# Designing a nanobody against ribonuclease VapC

The target is ribonuclease VapC from *Ferroacidibacillus organovorans*: MKILLDTNVILRFILKDHDTMSPAARDLISKAASGEVQLLLDSVIIAECCFVLSGRVYAFSKSDIASVISKMITLKGIIVDDARRINDALELFSKHNVDFADAYLAAAAKIEDLFIASFDRDFSKLGVSVYGL

The starting binder is a nanobody, numbered sequentially along its chain: QVQLQESGGGLVQAGGSLRLTCALSERNDDIATLGWFRQPPGKEREFVASLNLFFGIIHYTDSVKGRFTISRDNAENTLYLQMNSLKTEDTAVYYCAASKILLGSRLELYDYWGQGTQVTVSS

The two are predicted to dock like this:
Amino acid sequence: MKILLDTNVILRFILKDHDTMSPAARDLISKAASGEVQLLLDSVIIAECCFVLSGRVYAFSKSDIASVISKMITLKGIIVDDARRINDALELFSKHNVDFADAYLAAAAKIEDLFIASFDRDFSKLGVSVYGL
Amino acid sequence: QVQLQESGGGLVQAGGSLRLTCALSERNDDIATLGWFRQPPGKEREFVASLNLFFGIIHYTDSVKGRFTISRDNAENTLYLQMNSLKTEDTAVYYCAASKILLGSRLELYDYWGQGTQVTVSS
Repeated sequence: MKILLDTNVILRFILKDHDTMSPAARDLISKAASGEVQLLLDSVIIAECCFVLSGRVYAFSKSDIASVISKMITLKGIIVDDARRINDALELFSKHNVDFADAYLAAAAKIEDLFIASFDRDFSKLGVSVYGL
Repeated sequence: QVQLQESGGGLVQAGGSLRLTCALSERNDDIATLGWFRQPPGKEREFVASLNLFFGIIHYTDSVKGRFTISRDNAENTLYLQMNSLKTEDTAVYYCAASKILLGSRLELYDYWGQGTQVTVSS
């Protein structure tokens, strides 16, 4: 059975901050770890998790966030579209002052040898080619 | 409510080894991360190592990498810190701690704390 995974479920899993939803989230992720279910995890959901967890409210370290998400996507029942691009993006996110969305774009540019069109100077710090605007 | 008890501290010469032990009084399904922290004389409490119980993720602060090893005996409900090649700057009160959160390098995220054990490294 394939199930789409939503941001709030991941947050409840990580934070253990809700009496009923957090145990349910941890049970669901455990079923994915055993291969009992398949959870589809889109990169947009990963980006939202990274944004929320690293934001002013929670202020978790980007290294901790990247470590947990990188391990979560290795579970048998966690299905992602592009594990290489996601892992490369998580590494850039953890090591540089960029959000996951920019890191994800930079990872794609490196993998496919493409230019990035952007007004943001942060991309030059990630070692990618910037298209002149 | 989980209680944590450290032991194994003491006086040791530089270059020596100690093994710290943290006994947890009961299992708590809410605990997601176990950690070791230390407070050097006149300084703030600082992160040493953590072990994520769900994924097995281990993290060390840079100054102890390659010298310290965090581990757990699940059957004994015990956390360990093996400290090798000790330096005088490792002198501190060492605390074990537990958190409900899967992210574990920040001190303020830990809910349960031991009372600490003194480690003194002499030259």

The target's site combines hydrophobic residues (Phe13, Ile14, Leu15, Phe60, Val68, Met72, Leu75) with charged ones (Lys16, Arg26, Asp64, Lys71), mostly on helices. All structures and binding outcomes here come from computer prediction, not laboratory testing.

## Round 1: I101T and D111I

In the binder's CDR3, Ile101 rests against target Leu15 and Phe60, while Asp111 makes no lasting contact. Do I101T and D111I improve predicted binding, or are they a liability?

They improve predicted binding, and both are kept. Thr101 gives up Phe60 but retains Leu15 and hydrogen-bonds to the target's Ile14 backbone. Ile111 stays off the interface. The new bond may help, though neither replacement is tested alone.

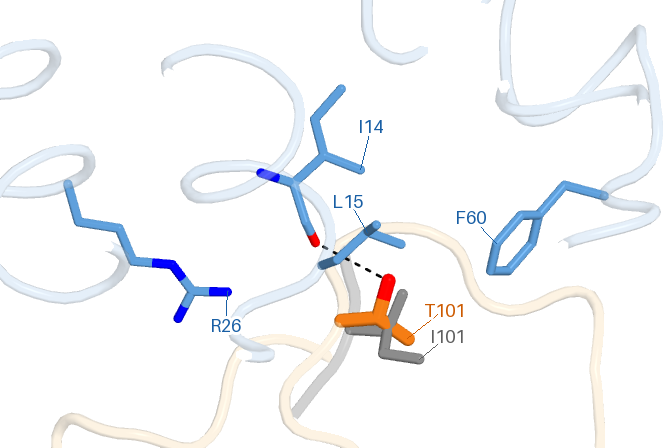
I101T beside target Ile14, Leu15, Arg26 and Phe60, with the old side chain gray, the new orange and the target blue. Throughout, dashed lines are the polar contacts of just the one model drawn; the text follows the consensus of the predictions, so the two can differ.

## Round 2: I57P and L103P

Binder Ile57 (CDR2) touches target Ser67, Val68 and Lys71; binder Leu103 (CDR3) nestles among Ile14, Leu53, Phe60, Asp64 and Val68. How do I57P and L103P affect complex formation?

It is predicted to be strongly disfavored, with no reliable docking. Proline shortens hydrophobic reach and constrains the backbone, which could disrupt either loop.

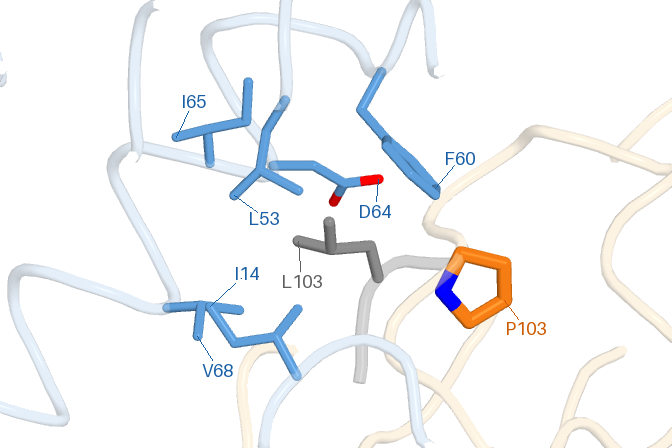
L103P overlaid on the earlier pose, near target Ile14, Phe60 and Val68.

## Round 3: T33V

Binder Thr33, in CDR1, has no stable target contact. Is the T33V variant predicted to bind less well than the running best?

No, comparable binding is predicted, and the running best stands. The similarly sized valine also stays clear of the target.

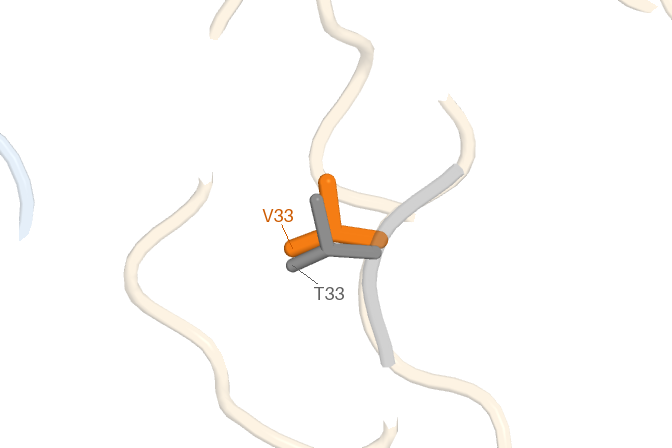
T33V, with no target residue close enough to draw.

## Round 4: F55Y and R106S

Binder Phe55 (CDR2) lies against target Phe13, Val68, Lys71, Met72 and Leu75. Binder Arg106 (CDR3) touches Phe60 and hydrogen-bonds to Tyr58's backbone. Can F55Y with R106S be regarded as beneficial?

No, the pair is predicted to be highly detrimental, leaving no credible complex. Tyrosine may push a hydroxyl into greasy surroundings, and serine probably lacks arginine's reach.

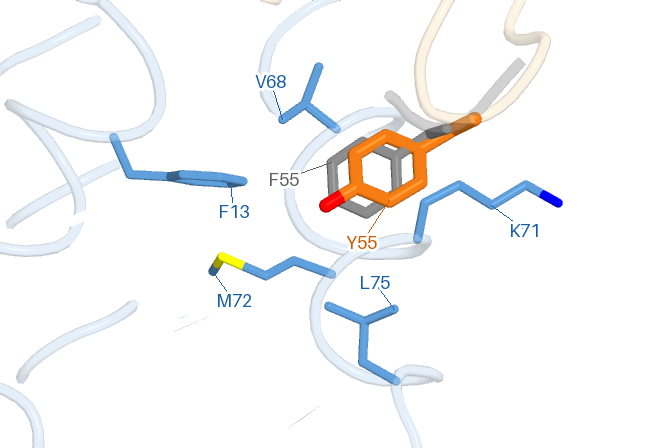
F55Y among target Phe13, Val68, Lys71, Met72 and Leu75.

## Round 5: F55A and L103E

Binder Phe55 and Leu103 cover neighboring hydrophobic patches that share target Val68. Are F55A and L103E an improvement or a liability?

They are a severe predicted liability, and the binder's placement becomes uncertain. Alanine removes the ring, while glutamate would bury a negative charge near target Asp64. Either could be responsible.

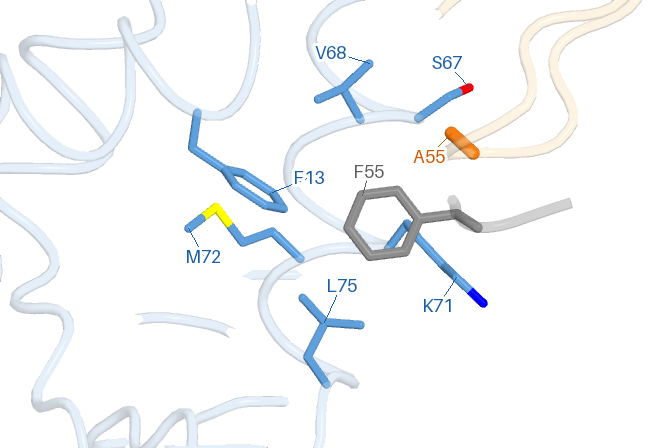
F55A near target Phe13, Val68, Met72 and Leu75.

## Round 6: T101S

Binder Thr101 touches target Leu15 and bonds to Ile14's backbone. What does T101S do to complex formation?

It is predicted to be disfavored, so threonine stays. Serine keeps both interactions, but binder Phe54 loses target Ile29 and Phe55 loses Val68. Threonine's methyl group may help steady the fit.

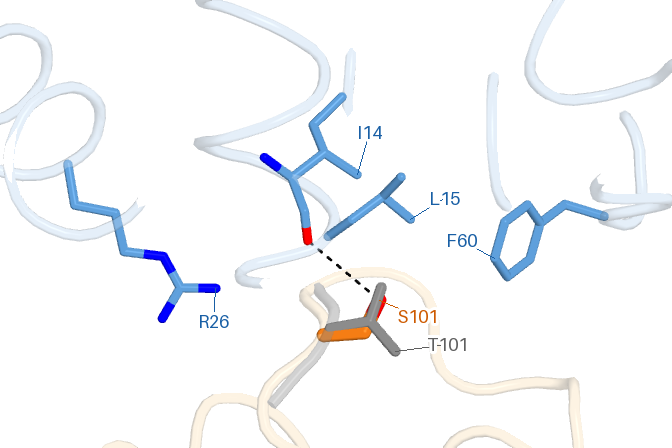
T101S beside target Ile14, Leu15, Arg26 and Phe60.

## Round 7: F55I and L102Y

Binder Phe55 spans its hydrophobic patch, while Leu102 (CDR3) touches target Phe13 and Ile14, bonding backbone to backbone with the latter. Is the variant with F55I and L102Y expected to bind less well than the running best?

Yes, much weaker binding is expected. Ile55 reaches only target Lys71 and Leu75. Tyr102 keeps leucine's contacts and adds Lys16, whose salt bridge with binder Asp30 disappears. Lost packing, the lost bridge or both may matter.

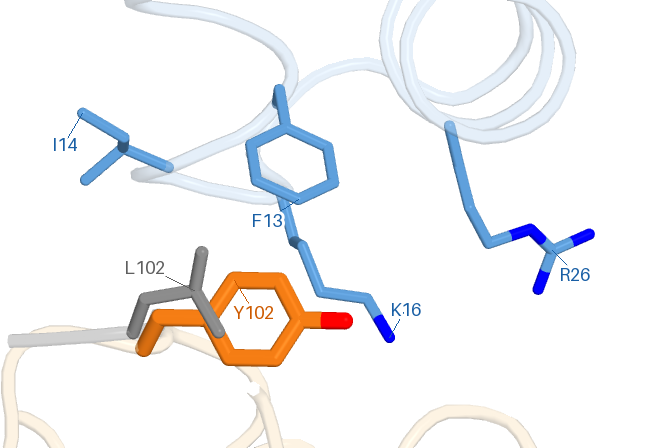
L102Y beside target Phe13, Ile14, Lys16 and Arg26.

## Round 8: G104S

Binder Gly104, in CDR3, only grazes target Asp64. Is G104S beneficial for engaging the target?

Yes, it is predicted to be beneficial and joins the running best. Ser104 hydrogen-bonds to Asp64 through both backbone and side chain, probably because a small donor suits this carboxylate.

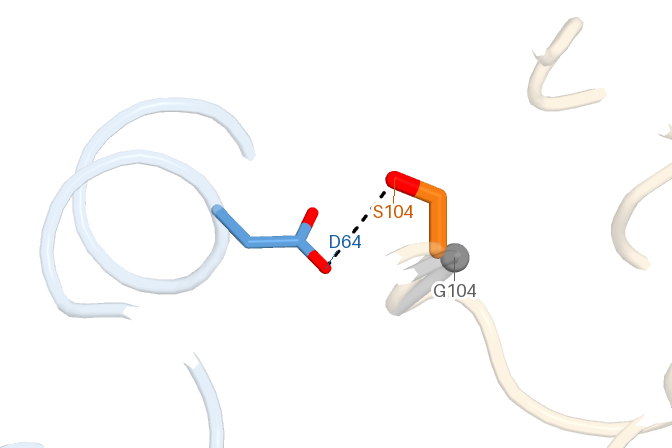
G104S next to target Asp64.

## Round 9: I57R and L102Q

Binder Ile57 leans on target Ser67, Val68 and Lys71, and binder Leu102 on Phe13 and Ile14. Do I57R and L102Q help or hinder modelled binding?

They are predicted to hinder it badly, and no dependable arrangement emerges. Both put polar groups on hydrophobic surface, and arginine may also repel Lys71.

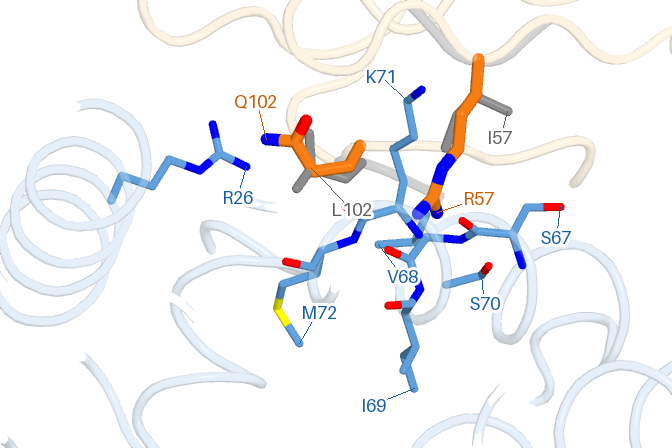
L102Q and I57R overlaid on the earlier pose, near target Arg26, Ser67, Val68 and Lys71.

## Round 10: A32N and F54L

Binder Ala32 (CDR1) brushes target Arg26, and binder Phe54 (CDR2) touches Phe13 and Ile29. What follows for complex formation from A32N and F54L?

It is predicted to be favored, and both carry forward. Asn32 skims target Lys16, and Leu54 retains only Phe13. Binder Leu102 gains target Val68 and Leu103 gains Ile65, so CDR3 may seat more snugly.

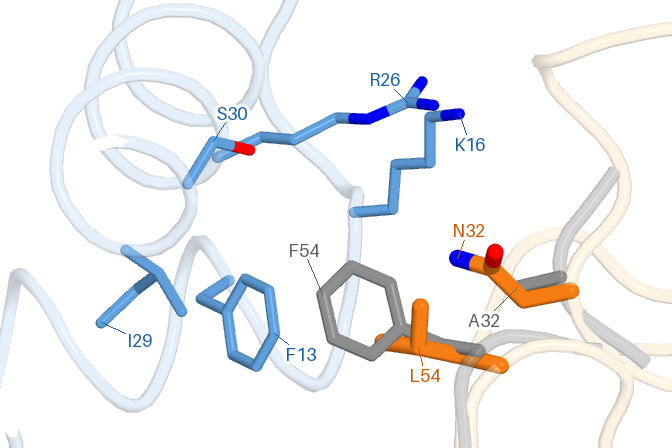
F54L and A32N near target Phe13, Lys16, Arg26 and Ile29.

## Round 11: S105N

Binder Ser105, in CDR3, hydrogen-bonds to target Asp64 and Ser61's backbone. Would the S105N variant be expected to bind less well than the running best?

Yes, far weaker binding is expected. Asn105 loses those bonds, and a new one from binder His59 to Asp64 evidently fails to compensate. Asparagine is probably too large for this geometry.

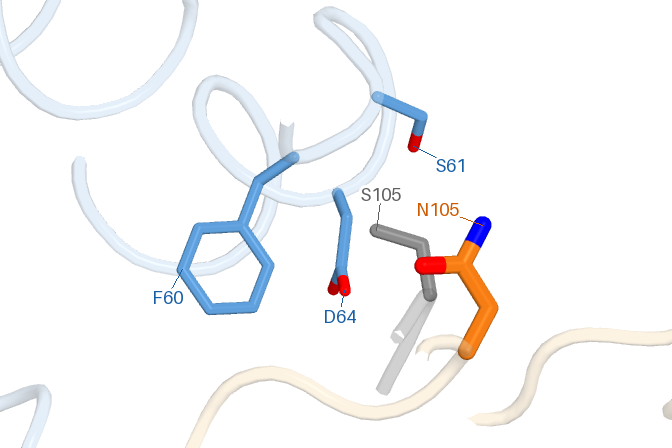
S105N beside target Phe60, Ser61 and Asp64.

## Round 12: N32S and L103F

Binder Asn32 scarcely meets target Lys16, while Leu103 fills the pocket around Ile14 and Phe60. Can N32S with L103F be considered beneficial?

No, the pair is predicted to be very detrimental. Ser32 bonds to target Arg26 and Phe103 adds Leu15, but binder Ser104 and Ser105 lose backbone bonds to Asp64, and Ser105 loses its Ser61 bond. The larger ring may displace the loop.

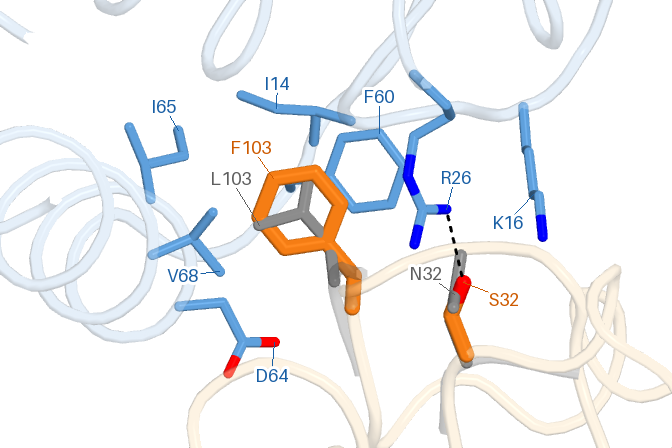
L103F and N32S near target Ile14, Arg26, Phe60 and Asp64.

## Round 13: S99T and L107I

Binder Ser99 and Leu107, both in CDR3, make no persistent target contact. Are S99T and L107I an improvement or a liability?

They improve predicted binding and are retained. Neither new residue engages the target, so contacts do not explain the gain.

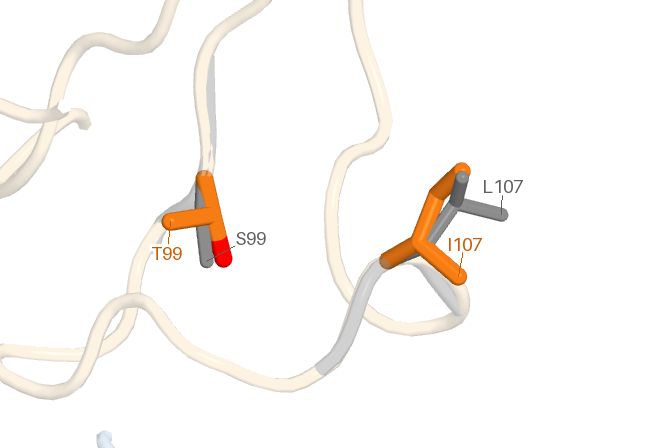
S99T and L107I, with no target residue close enough to draw.

## Round 14: L54G and T101I

Binder Leu54 touches target Phe13, and binder Thr101 touches Leu15. How does complex formation respond to L54G and T101I?

It is predicted to be heavily disfavored. Ile101 regains target Phe60, but Gly54 abandons Phe13, and binder Leu103 loses Leu53 and Ile65. Both loops may sit less securely.

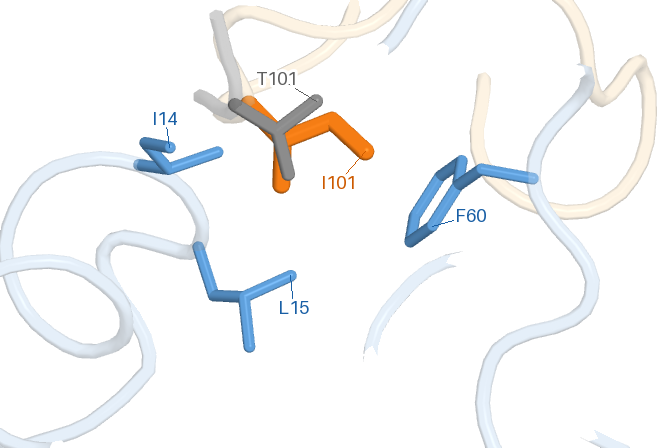
T101I beside target Ile14, Leu15 and Phe60.

## Round 15: T33V and L109R

Binder Thr33 lies off the interface, while Leu109 (CDR3) touches target Phe60. Is the variant with T33V and L109R predicted to bind less well than the running best?

No, better binding is predicted, and both are kept. Val33 stays out of contact, while Arg109 meets target Tyr58 and Phe60, although binder Arg106 loses its Tyr58 bond. Arginine suits aromatic rings and is the likelier contributor, since T33V alone was neutral in an earlier design.

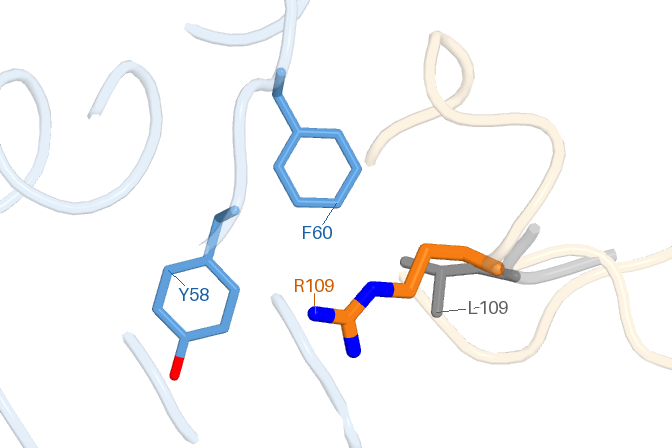
L109R beside target Tyr58 and Phe60.

## The resulting design

The overall best comes from round 15 and is predicted to bind far better than the start, with a confidently modelled interface: QVQLQESGGGLVQAGGSLRLTCALSERNDDINVLGWFRQPPGKEREFVASLNLLFGIIHYTDSVKGRFTISRDNAENTLYLQMNSLKTEDTAVYYCAATKTLLSSRIERYIYWGQGTQVTVSS

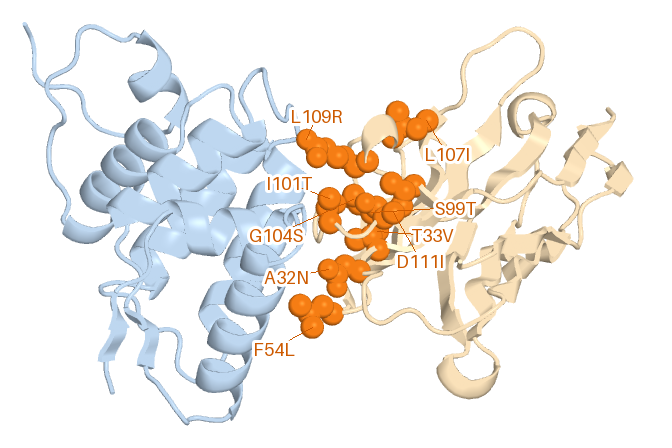
The final complex, with the target pale blue, the binder pale orange and changed side chains as orange spheres.

## What this target wants

The predictions favor a hydrophobic core of binder Leu54, Phe55, Ile57, Leu102 and Leu103, covering target Phe13, Ile14, Phe60 and the helix around Val68. These positions were changed only in paired replacements, so individual preferences remain inferences.

Around that core, they favor serines at binder 104 and 105 to bond with target Asp64, threonine at 101 beside Leu15, and arginines at 106 and 109 along the Tyr58–Phe60 loop. Binder Asp30 pairs with target Lys16, and Asn32 ultimately bonds to Arg26.

The predictions argue against proline, polar groups or drastic shortening in the core, and against extra bulk at binder 103 or 105, which appears to cost the hydrogen bonds to target Asp64.